Interviewer: The target is the endoribonuclease YbeY from the Parcubacteria group: MPPFTLSTTIKNYPKQIPYETIKNDILGKRYSLSFTLVGKNRAQKINQTTRKKDYAPNVLSFPLDINCGEIVLCPEVARPEAKDFSLTKDGYIAFLFIHGLLHLKGYDHGDTMEKLERRYVSKYSLV

The starting nanobody is: QVQLQESGGGLVQPGGSLRLSCAASGRLDSVIAMSWFRQAPGKEREFVATASVITGRTFYADSVQGRFTVSRDNAKNTVYLQMNSLKPEDTAVYYCAILKQVGEYRSQGYWGQGTQVTVSS

The two are predicted to dock like this:
Amino acid sequence: MPPFTLSTTIKNYPKQIPYETIKNDILGKRYSLSFTLVGKNRAQKINQTTRKKDYAPNVLSFPLDINCGEIVLCPEVARPEAKDFSLTKDGYIAFLFIHGLLHLKGYDHGDTMEKLERRYVSKYSLV
Amino acid sequence: QVQLQESGGGLVQPGGSLRLSCAASGRLDSVIAMSWFRQAPGKEREFVATASVITGRTFYADSVQGRFTVSRDNAKNTVYLQMNSLKPEDTAVYYCAILKQVGEYRSQGYWGQGTQVTVSS
């Protein structure tokens, strides 16, 4: 089982972000992650079929088993939101990836998760 | 309500093949994965394989990688497990499972009754 797979239907995404390294740091090397980058229409369709919501989300996480899961991220939705979080477009995409990994690890929104997000953003110099 | 109907188990010699099927019916909204697990006598239930409904990607336990193939027929809501090069240690009750998304970050599993696979001379 490959420990990390990146798949994309889009060309424009930040390729310099060390996705596998960050995934291994948060979930461990034994966890198998499928990371998929999609456009707005695909993101909306996934949200409709899995959560019954009619908007295109910036990121979705799906735990499939104790040691495997999926993250689906939509850069087209994410990039315009970056300024609201005082991050670059690439930095915000990395932040959302970290956010998705922490949910797969079992964290819910709250102080602990926010501290971890800040720590990983700082560790990987994401701006 | 979700119903899962497994079939295809049986007795086979080492090196042989079997194909398991599992048809899902009932309330299938928000299904994110269809999976196989197994439980050998005296052991904990263990993961075998899963197929993502979202991306179509497949995941396998190390012990079956390269020998087993999980696949789906989306029109029939059916998952298959093709088992090749079977070994005595593959002897177990095989369970079909589906995962449904519940809320934003959680899932819930639904299980079939299981089908026996016995690999013996």

Where do they meet?

Designer: Binder Ile32, Ile54 and Phe59 cover a largely hydrophobic patch formed by target Ile46, Thr50, Phe62 and Leu64. Around it, CDR2 hydrogen-bonds to target Glu70, while CDR1 and CDR3 form salt bridges with target Lys52 and Lys53. Numbering is sequential along each chain, not an antibody scheme. Every structure and outcome here is computed, with no measured affinity behind it.

Interviewer: What does binder Asp29→Phe do in CDR1?

Designer: Asp29 forms a salt bridge with target Lys52. The mutant is predicted to bind more weakly than the parent, meaning the best design so far. Phenylalanine still touches the lysine but cannot pair with its charge, and binder Glu104 loses its bridge to target Lys53. Those losses probably explain the drop.

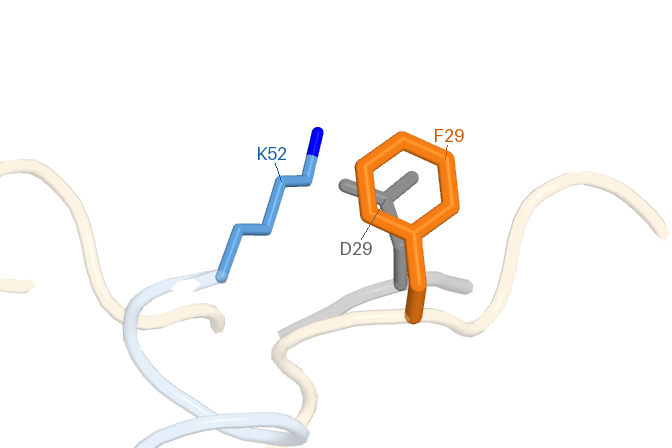
Asp29→Phe beside target Lys52, with the old side chain gray, the new one orange and target residues blue. Dashes in these pictures mark polar contacts in a single prediction; the text counts only contacts that most of the models share.

Interviewer: And Leu99→Val, in CDR3?

Designer: Leu99 rests against target Leu64. This mutant outperforms in silico and becomes the parent. Valine only grazes target Pro63 and Leu64, and binder Gln101 loses contact with target Thr50, so the contacts don't explain the gain.

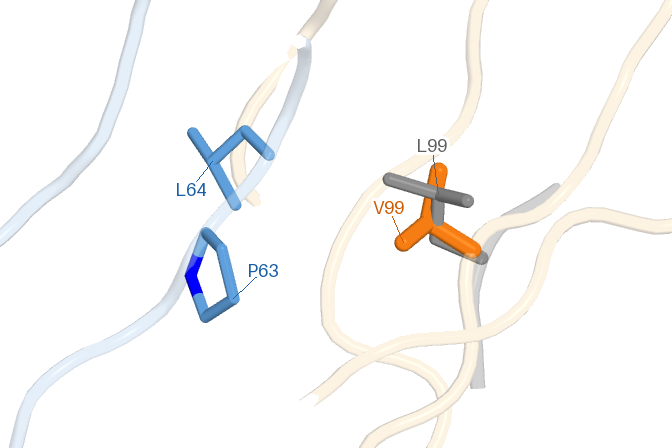
Leu99→Val with target Pro63 and Leu64.

Interviewer: What about Ile54→Val in CDR2?

Designer: Ile54 lies against target Ile46, Thr50 and Phe62. The mutation is predicted to be damaging. Valine, one carbon smaller, keeps target Ile46 and Phe62 but loses Thr50, so it may fill the patch less well. Some framework contacts also shift.

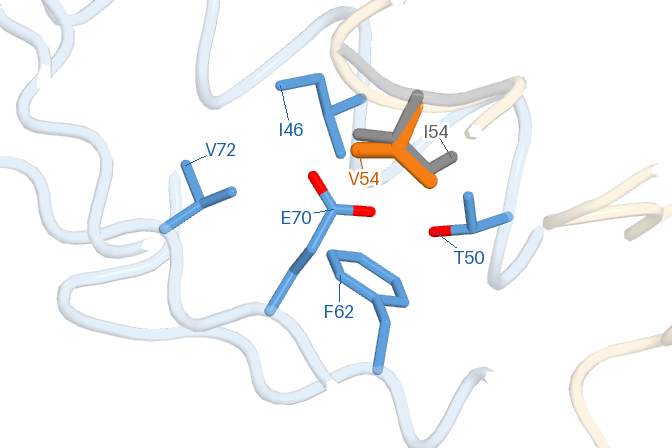
Ile54→Val among target Ile46, Thr50 and Phe62.

Interviewer: How does Gln101→Leu fare in CDR3?

Designer: Gln101 touches target Phe62. The mutant is predicted to bind more tightly, and Leu101 joins Val99 in the parent. Leucine reaches target Thr50 and Arg51 as well as Phe62, although binder Ile54 loses its contact with that threonine. A nonpolar side chain probably suits the aromatic ring and neighboring side-chain carbons better than an amide does.

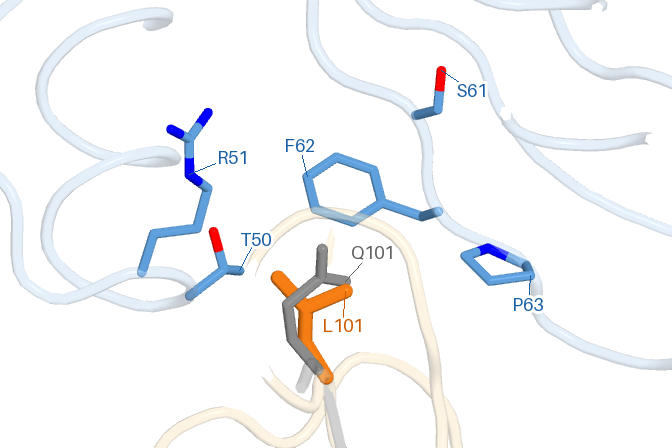
Gln101→Leu near target Thr50, Arg51 and Phe62.

Interviewer: Suppose Ser30→Asn comes with Gly109→Tyr?

Designer: Ser30, in CDR1, hydrogen-bonds to the backbone of target Thr50; Gly109, in CDR3, has no lasting contact. The pair performs about like the parent in silico and isn't kept. Asparagine preserves the bond, and tyrosine hydrogen-bonds to target Asp65 and the Leu64 backbone. Binder Glu104 loses its bridge to target Lys53, perhaps offsetting those additions.

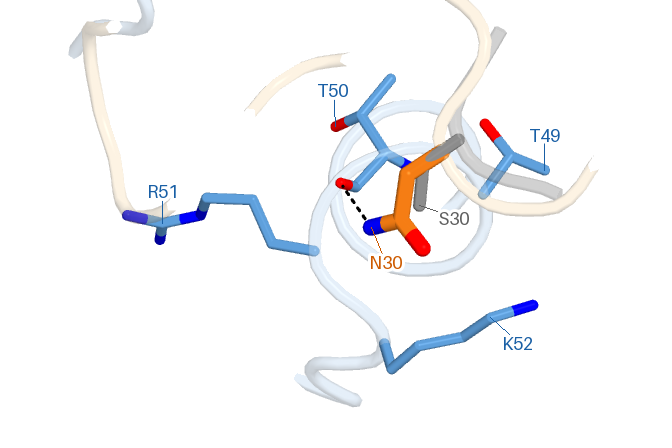
Ser30→Asn beside target Thr49, Thr50, Arg51 and Lys52.

Interviewer: What happens with Thr55→Asn in CDR2?

Designer: Thr55 sits against target Glu70 and hydrogen-bonds to it. The mutant underperforms in silico. Asparagine bonds to both target Thr36 and Glu70, but the packing against Glu70 goes, as does binder Phe59's contact with target Ser34. Close fit may matter more here than another hydrogen bond.

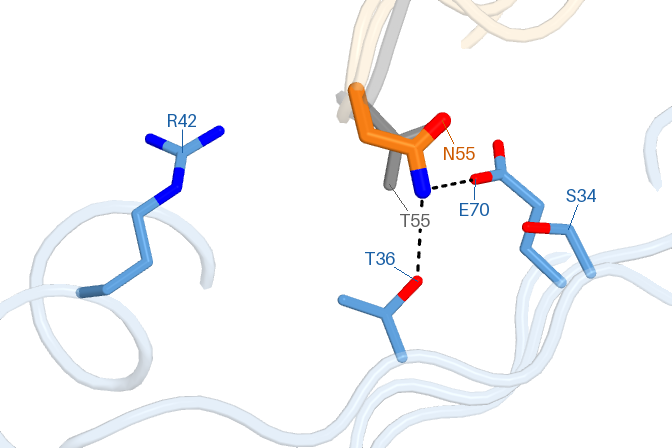
Thr55→Asn with target Ser34, Thr36 and Glu70.

Interviewer: And Ile32→Thr together with Ser107→Leu?

Designer: Ile32, in CDR1, contacts target Thr50, Phe62 and Leu64. Ser107, in CDR3, touches target Pro63 and bonds to its backbone. This mutant is predicted to bind far more weakly. No reliable bound arrangement emerges, so new contacts can't be described. Losing hydrophobic surface, a bonding hydroxyl or both could be responsible.

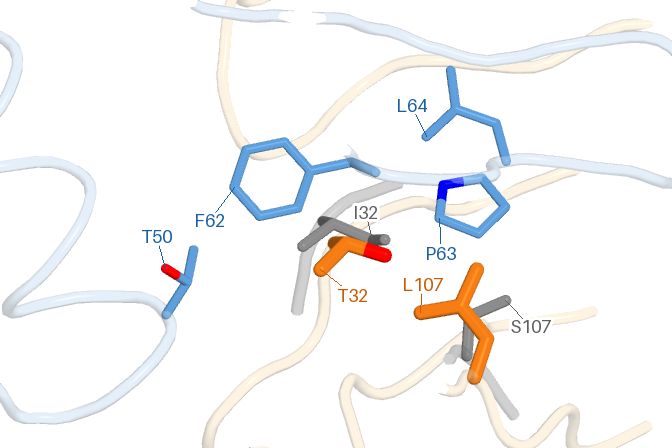
Ile32→Thr and Ser107→Leu with target Thr50, Phe62, Pro63 and Leu64.

Interviewer: How about Ser30→Thr with Ile54→Phe?

Designer: Ser30 bonds to the target's Thr50 backbone, while Ile54 meets target Ile46 and Phe62. The combination is predicted to be damaging. Binder Thr30 makes a backbone bond with target Thr49 instead. The new ring touches target Ile46, Thr49 and Thr50 but misses Phe62. That loss may matter, though neither mutation is isolated.

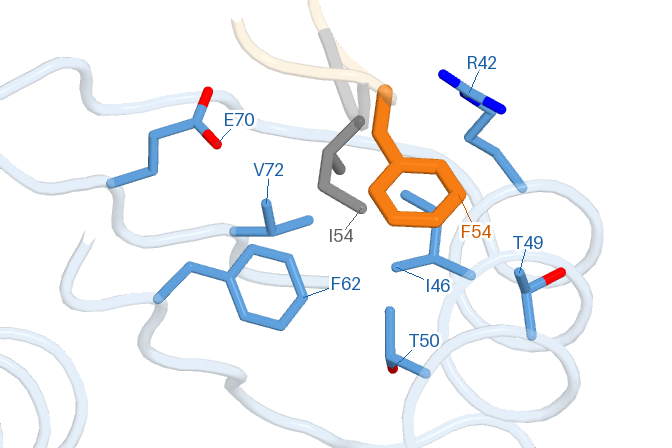
Ile54→Phe among target Ile46, Thr49, Thr50 and Phe62.

Interviewer: What do Asp29→Trp and Ile54→Trp do together?

Designer: Asp29 pairs with target Lys52, and Ile54 covers target Ile46 and Phe62. The mutant underperforms by a wide margin in silico. Trp29 touches the lysine without a salt bridge, and Trp54 lies against target Ile46, Thr49 and Thr50, leaving Phe62. Lost charge pairing and excess bulk plausibly both contribute.

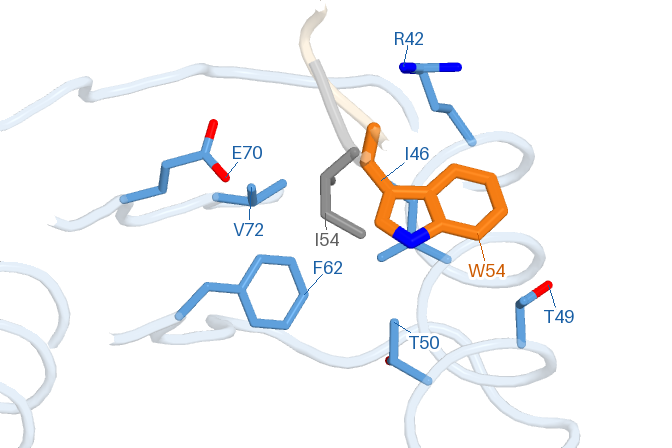
Ile54→Trp with target Ile46, Thr49, Thr50 and Phe62.

Interviewer: And Ala33→Gly with Arg57→His?

Designer: Ala33, in CDR1, just brushes target Leu64; Arg57, in CDR2, now rests on target Thr5. The pair is predicted to be advantageous, and both enter the parent. Glycine's contact remains marginal, while histidine touches target Thr5 and Ser34. The binder's own Thr50 gains contact with target Leu64, and binder Ile54's backbone bonds to target Arg42. Smaller residues may let the loops settle closer, but neither earns the credit alone.

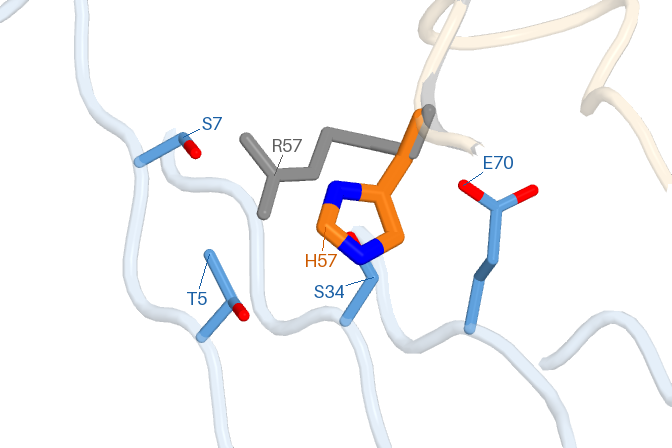
Arg57→His near target Thr5, Ser7 and Ser34.

Interviewer: What does Ile32→Thr do by itself?

Designer: In this parent, Ile32 lies against target Phe62, Pro63 and Leu64. The mutant is predicted to bind much more weakly. Threonine keeps target Phe62 and bonds to the Pro63 backbone but loses Leu64, and other contacts rearrange. A hydrogen bond apparently cannot replace nonpolar coverage here.

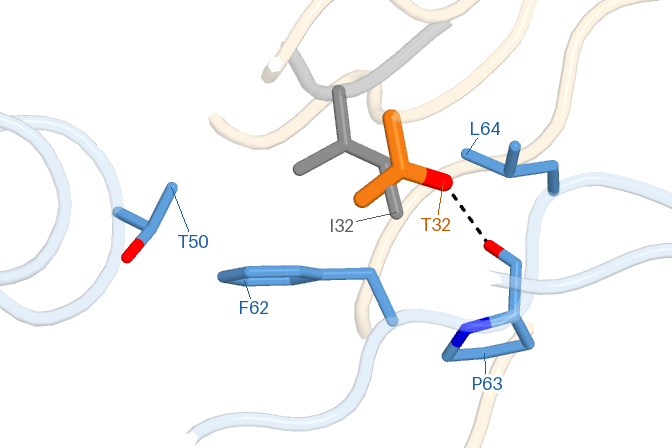
Ile32→Thr beside target Phe62, Pro63 and Leu64.

Interviewer: And Ile32→Gly with Ile54→Ala?

Designer: Between them, these isoleucines cover target Ile46, Phe62, Pro63 and Leu64. The change is predicted to be severely damaging. Glycine hardly reaches target Leu64, alanine retains only target Phe62, and binder Ser30 loses its hydrogen bond. Removing so much side chain probably leaves the patch poorly covered.

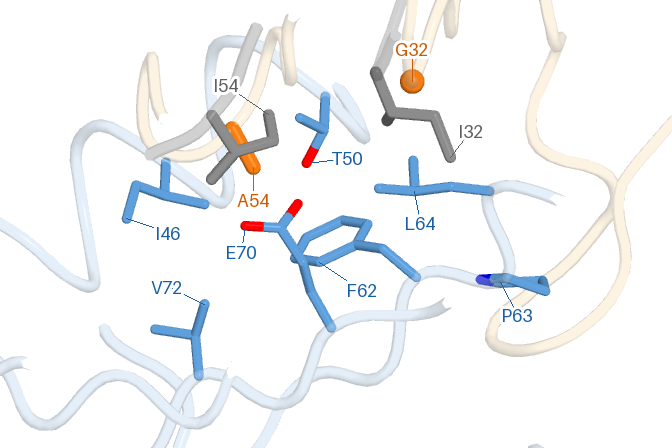
Ile54→Ala and Ile32→Gly with target Ile46, Phe62, Pro63 and Leu64.

Interviewer: How does Ser30→Tyr fare?

Designer: Ser30 has its bond to the target's Thr50 backbone. The mutation is predicted to be tolerated, with no clear gain, so the parent stays. Tyrosine gives up the bond and lies along target Thr50, Arg51 and Lys52, possibly an even trade.

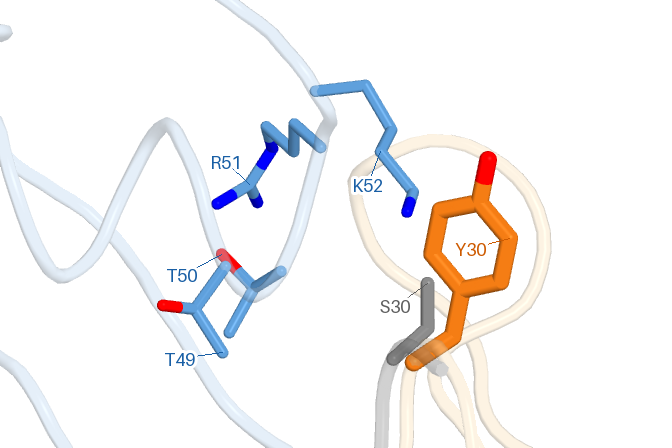
Ser30→Tyr alongside target Thr50, Arg51 and Lys52.

Interviewer: And Ser30→His?

Designer: It replaces the same serine, bonded to target Thr50. The mutant is predicted to bind about as tightly as the parent and isn't adopted. Histidine keeps the bond and adds contact with target Arg51 and Lys52. As with tyrosine, binder Ile54 gains target Thr50 but loses its bond to target Arg42. Extra contact at position 30 seems to bring little net benefit.

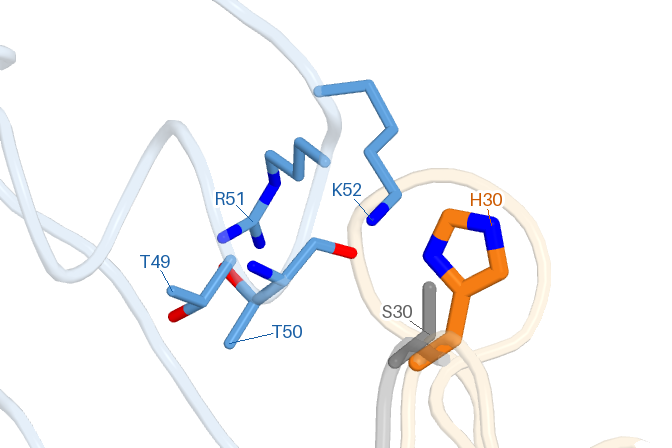
Ser30→His near target Thr50, Arg51 and Lys52.

Interviewer: What about Gly33→Ala with Leu101→Gln?

Designer: Both restore starting residues. Gly33 skims target Leu64, and Leu101 contacts target Thr50, Arg51 and Phe62. The mutant underperforms in silico. Alanine adds no real contact, glutamine keeps only target Phe62, and binder Thr50 leaves target Leu64. This fits leucine's earlier predicted benefit but doesn't isolate glycine's role.

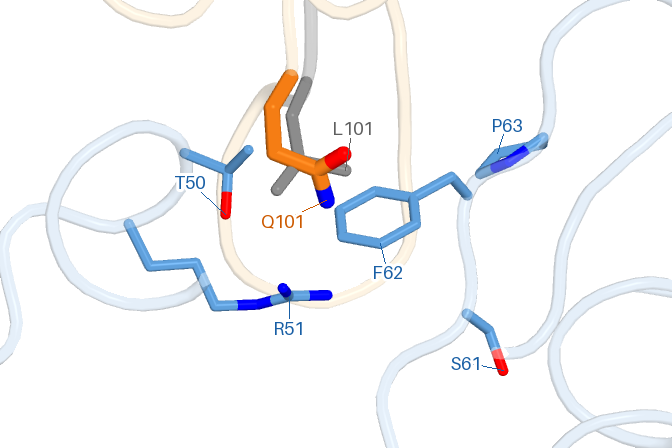
Leu101→Gln with target Thr50, Arg51 and Phe62.

Interviewer: Which design comes out best?

Designer: The one carrying Ala33→Gly, Arg57→His, Leu99→Val and Gln101→Leu, which far outperforms the start in silico: QVQLQESGGGLVQPGGSLRLSCAASGRLDSVIGMSWFRQAPGKEREFVATASVITGHTFYADSVQGRFTVSRDNAKNTVYLQMNSLKPEDTAVYYCAIVKLVGEYRSQGYWGQGTQVTVSS

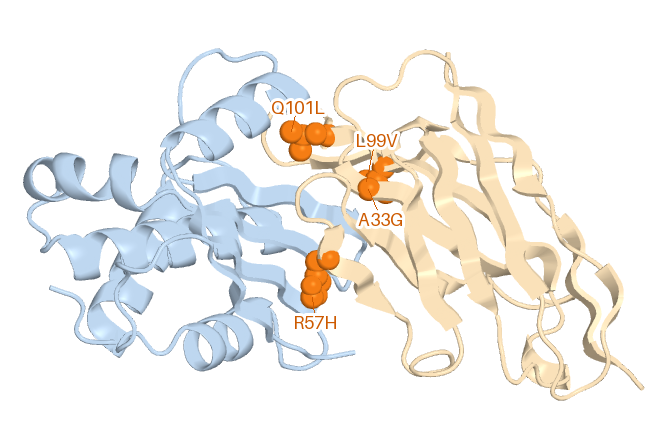
The final complex, with the target pale blue, the binder pale orange and side chains that differ from the start as orange spheres.

Interviewer: So what does this target want from a binder?

Designer: The predictions favor branched, nonpolar side chains around target Phe62: isoleucine at binder positions 32 and 54, and leucine at 101. Around them, they favor binder Asp29 pairing with target Lys52, and binder Thr55 fitting against target Glu70. Val99 is preferred for unclear reasons, and Gly33 and His57 are supported as a pair. Binder Phe59 and Glu104 through Ser107 extend the modelled interface, though their individual contributions are untested.

Position 30 accepts tyrosine or histidine without predicted gain. The predictions argue against threonine at 32, a smaller residue at 54 and replacing Asp29's charge with an aromatic ring. Aromatics at 54 also fare poorly, though they appear only alongside other mutations. Above all, the predictions favor keeping the hydrophobic patch snugly covered over trading that fit for extra hydrogen bonds.